The target is the pimelyl-ACP methyl ester esterase BioV from an unclassified Helicobacter, possibly a single domain of it.

Target sequence: MHFSGFCFQGEEDLFSRFSHKSTYDVSGFSYGAQKACEEVVNRLNKSHRVHKLILYSPAFFQDKTEAYKRLQLSLFKKNKETYMQNFLKQIGINEENKRYFKEGNFNDLEDLLSYNWDADKLEFIVKKGVCIEVFLGECDEIIDAEIAKDFFASVAIVYFIRGANHCLINDTYHKNKKLNL

Starting nanobody, numbered sequentially along the chain: QVQLVESGGGLVQAGGSLRLSCAASGRTSSIITVGWFRQAPGKEREFVAAIYLRTDSPYYADSVKGRFTISRDNAKNTVYLQMNSLKPEDTAVYYCAADVTTARRRNQIEIDDYWGQGTQVTVSS

In silico complex, binder last:
């Protein structure tokens, strides 16, 4: 089972090179990573088998202020077209991932920004025998990948991918910007 | 640390077949995934196929499913792309790429990618 990201549908194939998924694995991309985590908790509370929880660029915004989150929602509501153009630029849209894009809605953005990743919930998942894998791009412009890495490393195996954007695609432009110090 | 060398490209008629090889050398035990990418003139590089080495699990772009097969030879550190029923739109430079573990610190694993120089495939009508 895979949960899609904000403004995405059918994008799971983008991540096939990083992990082989079995029937007992649950994965999610960005916003979908929050849903995948909640789905795994729900399955474990029902005594269903889960092998892996796989998080691709999990939407992680608890490091941001409430003012930041309110601004994002206000910009989306007042000027959705400009907000979406900036979002597409920040995720690193290209011909490969453009075909998975769909327009998002306000409620999904509100939900993903307000979600709180809880270390105790993740520890519960691990204690039930589930392996948590987290994939993060060094050049992610949507989330702070360094902060997310430090948060998840206490409970998960964190794969930190050099030069990768939010879609976990290597972008020579982003690599060059990182090296231009 | 890891070097990749492609071979097997060339000119072929539509409906024909080619087999590409990607020979890996250096710290090959650190390789997680080997894949093929292609770039046609004036287009962005696109994913073709990959194999996850721990499970030998292949993955394909929709445009090549049923025509291309990725496989490996463990003894030779070589990954193959068998390309059948070739079409003019398959004309591109084909690159081998590997995802490689470059560092491990507790539960944090750093991954970088390594690329071959590419091999030309030209499919004539």
């Amino acid at each position: 089972m895979h949960f899609s990201g904000f403004c995405f549908q059918g994008e799971e194939d983008l991540f096939s090179r990083f992990s082989h998924k079995s029937t007992y694995d649950v994965s999610g991309f960005s916003y979908g990573a929050q849903k995948a985590c909640e789905e795994v908790v729900n399955r474990l509370n029902k005594s269903h088998r889960v092998h892996k929880l796989i998080l691709y660029s999990p939407a992680f915004f608890q490091d941001k202020t409430e003012a930041y989150k309110r601004l994002q929602l206000s910009l989306f509501k007042k000027n959705k077209e400009t907000y979406m153009q900036n979002f597409l630029k920040q995720i690193g849209i290209n011909e490969e991932n453009k075909r998975y894009f769909k327009e998002g809605n306000f409620n999904d953005l509100e939900d993903l920004l307000s979600y709180n990743w809880d270390a105790d919930k993740l520890e519960f998942i691990v204690k039930k025998g589930v392996c948590i894998e987290v994939f993060l791009g060094e050049c992610d412009e949507i989330i702070d990948a360094e902060i997310a890495k430090d948060f998840f490393a206490s409970v998960a195996i964190v794969y930190f991918i050099r030069g990768a954007n939010h879609c976990l695609i290597n972008d020579t432009y982003h690599k060059n910007k990182k090296l231009n110090l | 640390q890891v070097q990749l060398v492609e071979s097997g490209g060339g000119l072929v008629q539509a409906g024909g077949s080619l087999r590409l090889s990607c020979a890996a050398s250096g710290r090959t035990s650190s390789i997680i995934t080997v894949g093929w990418f292609r770039q046609a003139p004036g287009k962005e590089r696109e994913f073709v196929a990959a194999i996850y080495l721990r499970t030998d699990s292949p993955y394909y772009a929709d445009s090549v499913k049923g025509r291309f097969t990725i496989s490996r030879d463990n003894a030779k550190n070589t990954v193959y792309l068998q390309m059948n029923s070739l079409k003019p739109e398959d004309t591109a430079v084909y690159y081998c790429a590997a995802d490689v573990t470059t560092a491990r610190r507790r539960n944090q694993i750093e991954i970088d990618d390594y690329w071959g120089q590419g091999t030309q495939v030209t499919v004539s009508s």

All structures and binding effects described here are computed, not measured.

The first candidate carries Y52R in CDR2 with R106P and D112E in CDR3. In the starting nanobody, Y52 grazes target R17, F18 and H20, R106 has no stable partner, and D112 lies against target R162 while forming a salt bridge with K175. The combination is predicted to help binding and becomes the parent sequence. The new R52 packs against target S19 and H20, P106 makes no stable contact, and E112 keeps R162 but loses K175. Binder E110 and I111 gain packing, while S57 and Y59 lose hydrogen bonds to target H20. The added packing may outweigh these losses, though no single mutation can be credited.

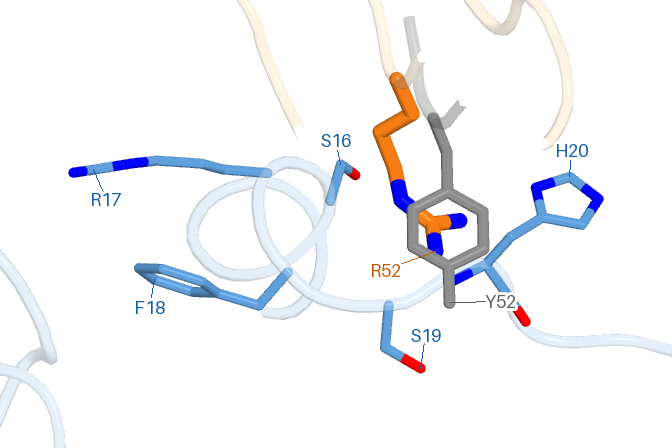
Y52R beside target S16 through H20, with the old side chain in gray, the new one in orange and target residues in blue. These views use one predicted model apiece and draw its polar contacts as dashes; the text follows the consensus of the predictions, so the two can differ.

Next, Y59D and E112P replace side chains that rest on target S16 and R162, respectively. The predicted binding outlook is strongly negative, and no reliable complex emerges. Aspartate may be repelled by nearby target D13, or proline may distort CDR3.

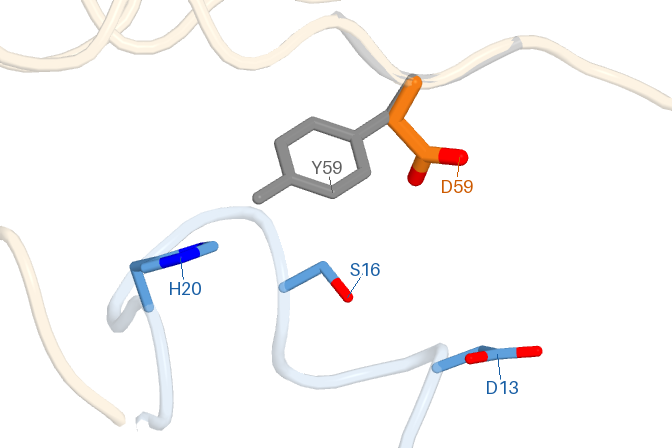
Y59D, overlaid on the parent's pose, with target D13, S16 and H20.

D99Q alters the binder's salt-bridge partner for target R17, and E112D shortens the residue lying on target R162. Relative to the parent sequence, the modelled association is much weaker. The nanobody shifts, and Q99 packs on target R17 and F18 without the charge pairing. D112 gains a salt bridge to R162, but binder T33 and D113 lose hydrogen bonds. Neutralizing position 99 is a plausible cause, although the two mutations are not separated.

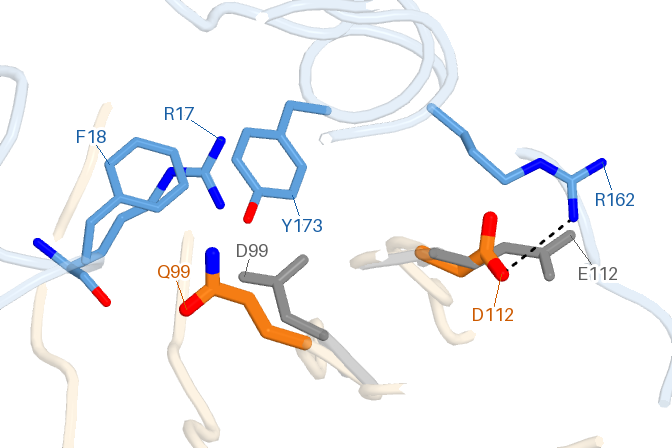
D99Q and E112D with target R17, F18, R162 and Y173.

E112D, at the contact with target R162, is then paired with N107G. Binder N107 packs on target A156 and makes a backbone hydrogen bond with V158. As a result of this pair, much predicted affinity is lost, and the nanobody cannot be placed with confidence. Glycine may make this segment too flexible to align with the target strand.

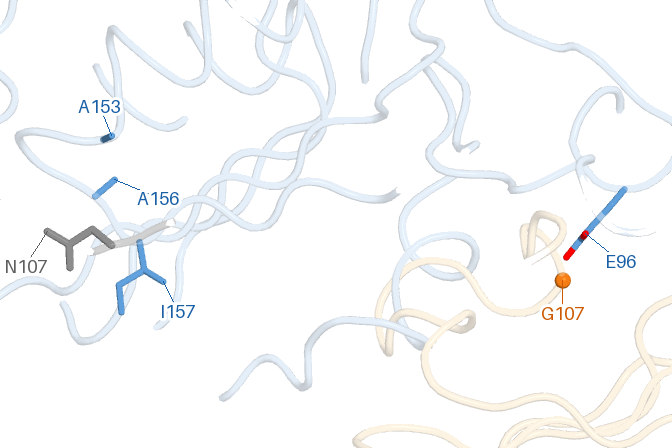
N107G, overlaid on the parent's pose, with target A153, A156 and I157.

Consider Y59W with N107P, which change the binder's contacts with target S16 and with A156 and V158. They are expected to hurt binding badly, and no dependable pose is found. Proline lacks an amide hydrogen and restricts the backbone, so it probably pairs poorly with a strand. The bulk of tryptophan could also contribute.

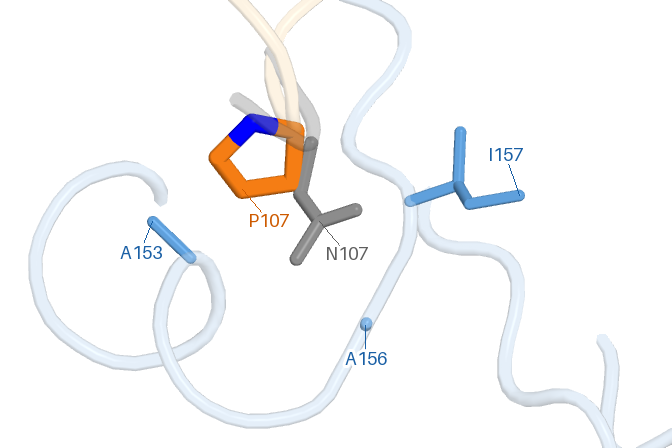
N107P near target A153, A156 and I157.

The following candidate combines T33I and I109N. In CDR1, T33 hydrogen bonds to the backbone of target R17. In CDR3, I109 packs on target I157 and Y159 and pairs with the backbone of V158 and F160. The computed outlook is far poorer than the parent's. I33 trades the hydrogen bond for packing on target R17 and F18, while N109 retains the backbone pairing and Y159 but loses I157. A polar amide likely suits this hydrophobic patch less well than isoleucine.

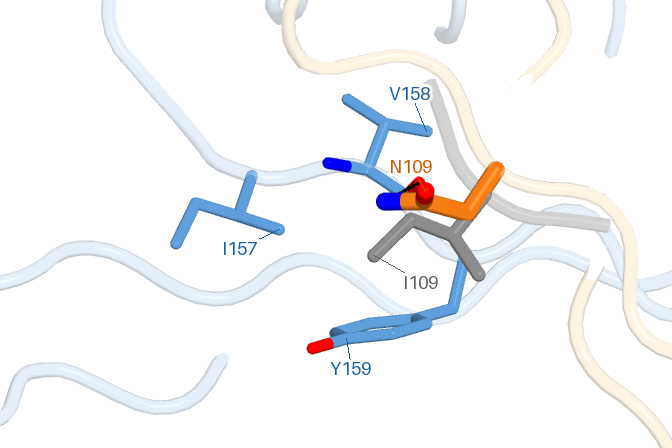
I109N with target I157, V158 and Y159.

Y59L, N107V and I109L together change the residue on target S16 and the two that pair with target V158. Compared with the parent sequence, they greatly weaken the predicted association and yield no trustworthy pose. Leucine is as hydrophobic as isoleucine but branches differently, so shape may matter at 109, though either other mutation could be responsible.

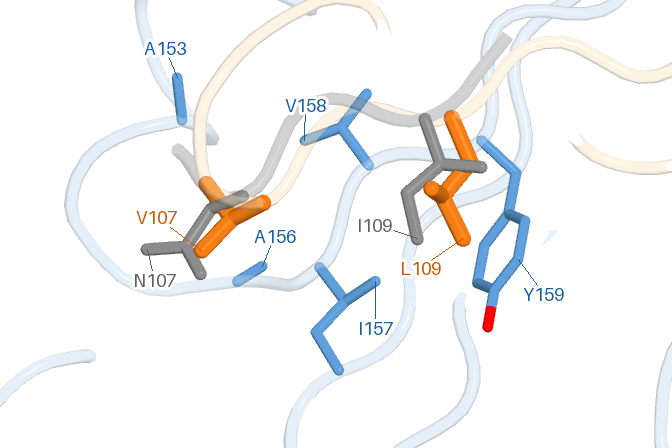
I109L and N107V with target A153 and A156 through Y159.

T33Y and I111Y introduce two aromatic rings. Binder T33 bonds to the target R17 backbone, while I111 nestles among target F18, Y159 and I161 and pairs with the backbone of F160 and R162. Modelled affinity falls steeply, and the complex is left without a credible arrangement. One or both sites probably lack room for tyrosine.

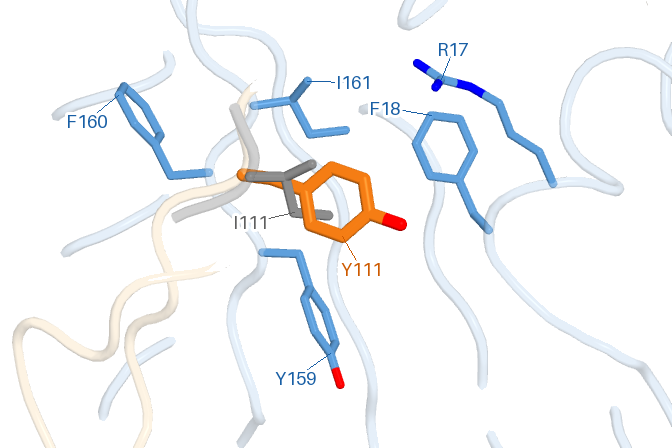
I111Y with target R17, F18 and Y159 through I161.

Now take I109L with E112I, at the binder residues covering target I157 and Y159 and target R162, respectively. This pair is predicted to harm binding severely, again without a reliable pose. Position 112 loses an acid beside an arginine, and the recurrence of I109L fits a shape requirement at 109 without proving one.

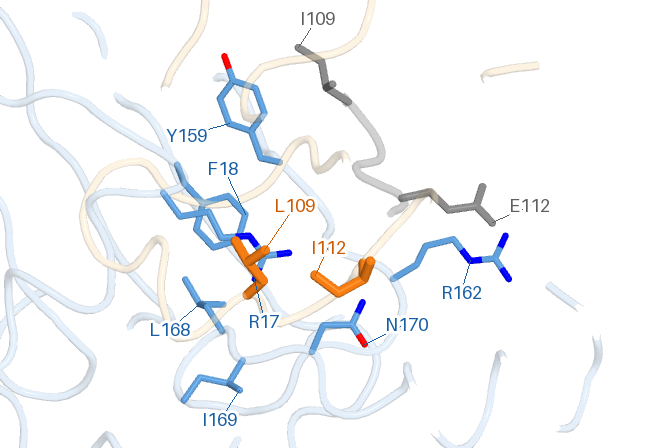
I109L and E112I, overlaid on the parent's pose, with target residues including F18, Y159 and R162.

R52K changes the binder residue packed on target S19 and H20, and Q108G removes the side chain resting on target K149 and A153. The expected effect on binding is strongly unfavorable. Both replacements only brush the target. Binder N107 gains a hydrogen bond to target D150 but loses its backbone bond to V158, and binder E110 leaves target R162. Glycine may therefore be loosening the CDR3 strand.

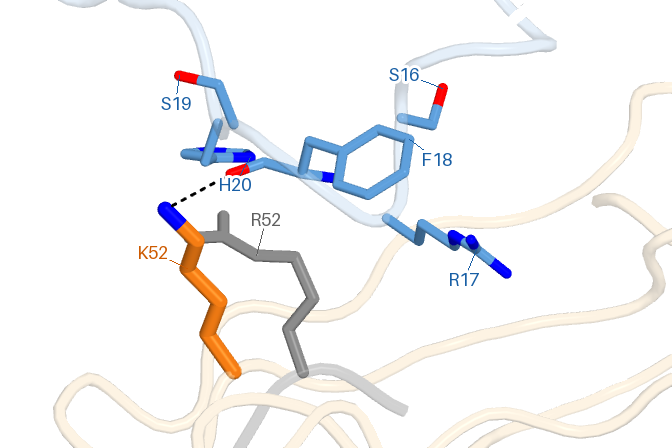
R52K with target S16 through H20.

I111V trims the side chain among target F18, Y159 and I161, and D113R reverses the charge of a residue hydrogen bonded to target N170. Relative to the parent sequence, the modelled association strengthens, and both mutations are carried forward. V111 gives up F18 but keeps its other packing and backbone bonds. R113 forms a salt bridge with target D171, despite approaching the positive target R17. Framework F37 and W115 also pack on D171, and W115 bonds to the backbone of target Y173. This broader interface may explain the gain.

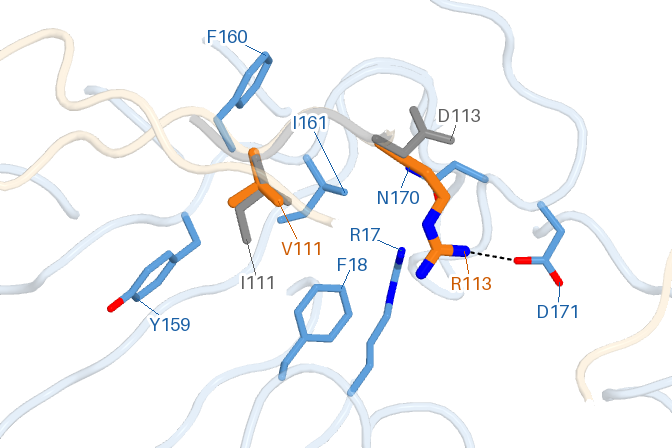
I111V and D113R with target residues including R17, Y159, I161 and D171.

R52N and I109W follow. In the new parent, R52 bonds to the backbone of target S16, and I109 still covers target I157 and Y159. With these mutations, a large share of predicted affinity is lost. N52 keeps the S16 bond and packs on target R17, while W109 keeps the strand pairing but loses I157. The nanobody shifts, breaking the salt bridge from its D99 to target R17. Tryptophan may be too large to sit as isoleucine does.

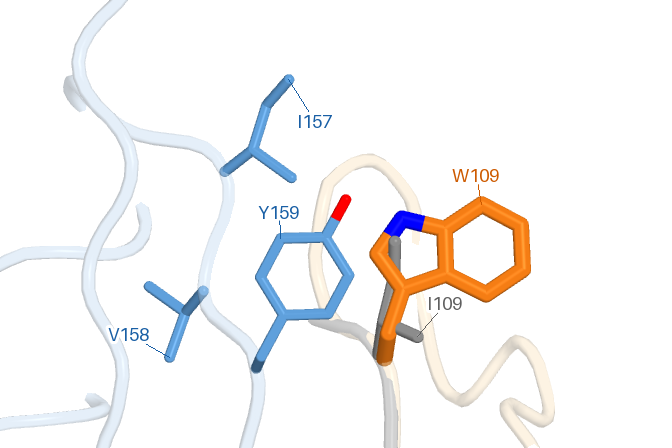
I109W with target I157, V158 and Y159.

Turn to S57T and E110D. Binder S57 scarcely reaches target H20, whereas E110 packs against target R162 and forms a salt bridge with it. The pair is computed to impair binding greatly. T57 remains marginal, and D110 loses R162 and only skims target F160. Hydrogen bonds rearrange elsewhere, and binder Q108 leaves target A153. The simplest inference is that aspartate has the charge for this site but not the reach.

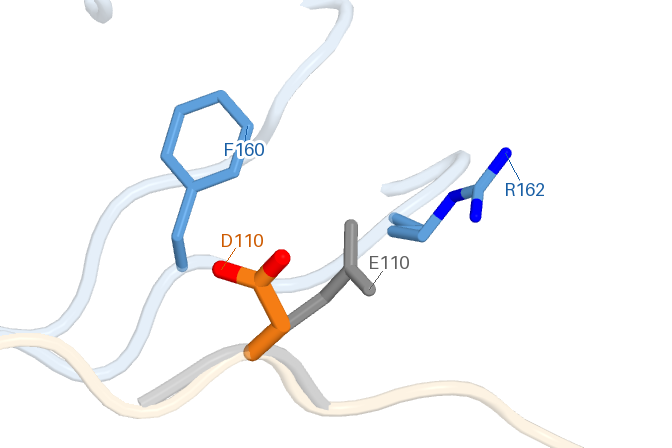
E110D with target F160 and R162.

Another candidate carries T33S, T55D and R104K. Binder T33 bonds to the target R17 backbone, while T55 and R104 have no lasting contacts. The predicted outlook is positive, and this becomes the parent sequence. S33 only grazes R17, so the old hydrogen bond appears dispensable. D55 gains a hydrogen bond to target H20, K104 stays clear of the interface, and binder R113 now packs on and bonds to target N170. These new polar contacts may account for the improvement.

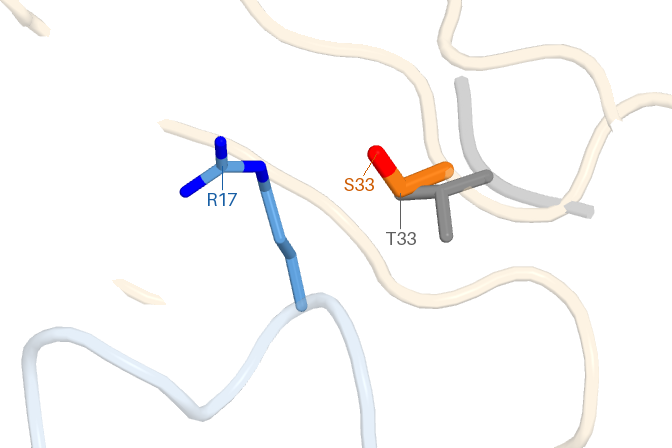
T33S beside target R17.

R52S and L53M change neighbors in CDR2. In this parent, R52 packs on target R17, S19 and H20 and hydrogen bonds to S16, S19 and H20, while L53 has no stable partner. Relative to the parent sequence, the predicted association is stronger, and both mutations are kept. S52 retains packing on R17 and S19 and a bond to the S19 backbone, and M53 makes no steady contact. The pose shifts, bringing binder I32 and R54 to target F18 and binder S33 onto R17, while binder E112 leaves target Y173 and R113 loses its D171 salt bridge. Serine may let the loops settle closer, though the contacts alone do not explain the net gain.

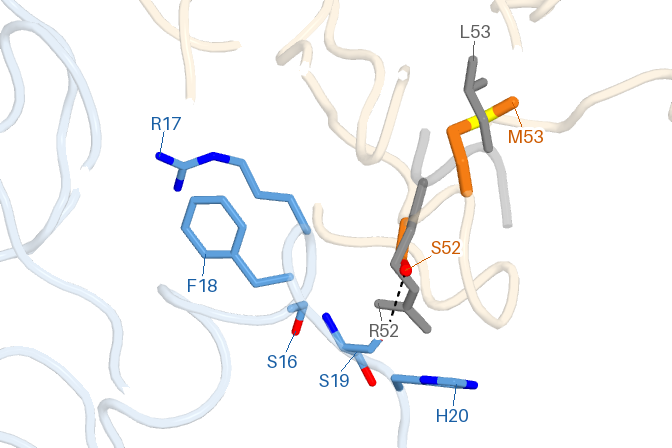
R52S and L53M with target S16 through H20.

This last candidate is the best overall, with a confidently modelled interface and far better predicted binding than the starting nanobody.

Final sequence: QVQLVESGGGLVQAGGSLRLSCAASGRTSSIISVGWFRQAPGKEREFVAAISMRDDSPYYADSVKGRFTISRDNAKNTVYLQMNSLKPEDTAVYYCAADVTTAKRPNQIEVERYWGQGTQVTVSS

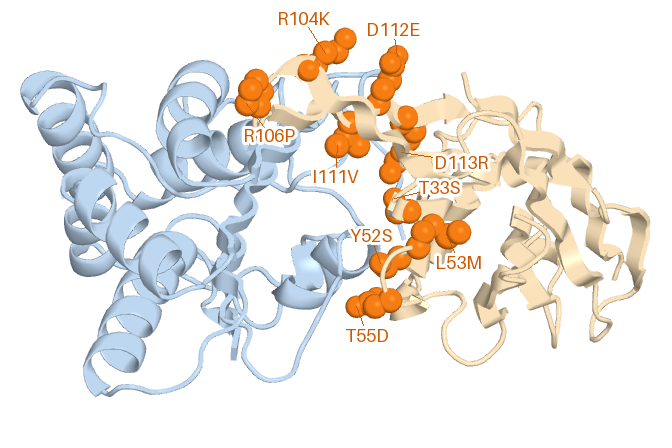
The final complex, with the target in pale blue, the binder in pale orange and side chains that differ from the start as orange spheres.

The predictions favor a CDR3 that pairs, backbone to backbone, with target V158 through R162 using binder positions 107, 109 and 111. They favor asparagine at 107, glutamine at 108, and compact β-branched side chains on the hydrophobic patch of target I157, Y159 and I161: isoleucine at 109 and valine or isoleucine at 111. Glutamates at 110 and 112 suit target R162, binder D99 suits target R17, and arginine is accommodated at 113 beside target N170.

Along target R17 through K21, the favored design has serines at binder positions 33, 52 and 57 and aspartate at 55. It also keeps binder Y59, which ends up packed on target D13 and L14 and hydrogen bonded to target R99 and Y100.

The predictions discourage glycine at 107 or 108, proline at 107 or 112, bulky rings at 33, 109 or 111, replacing I109 or Y59, shortening E110 and neutralizing binder D99. Because every mutation is tested alongside others, these preferences are inferences from combinations.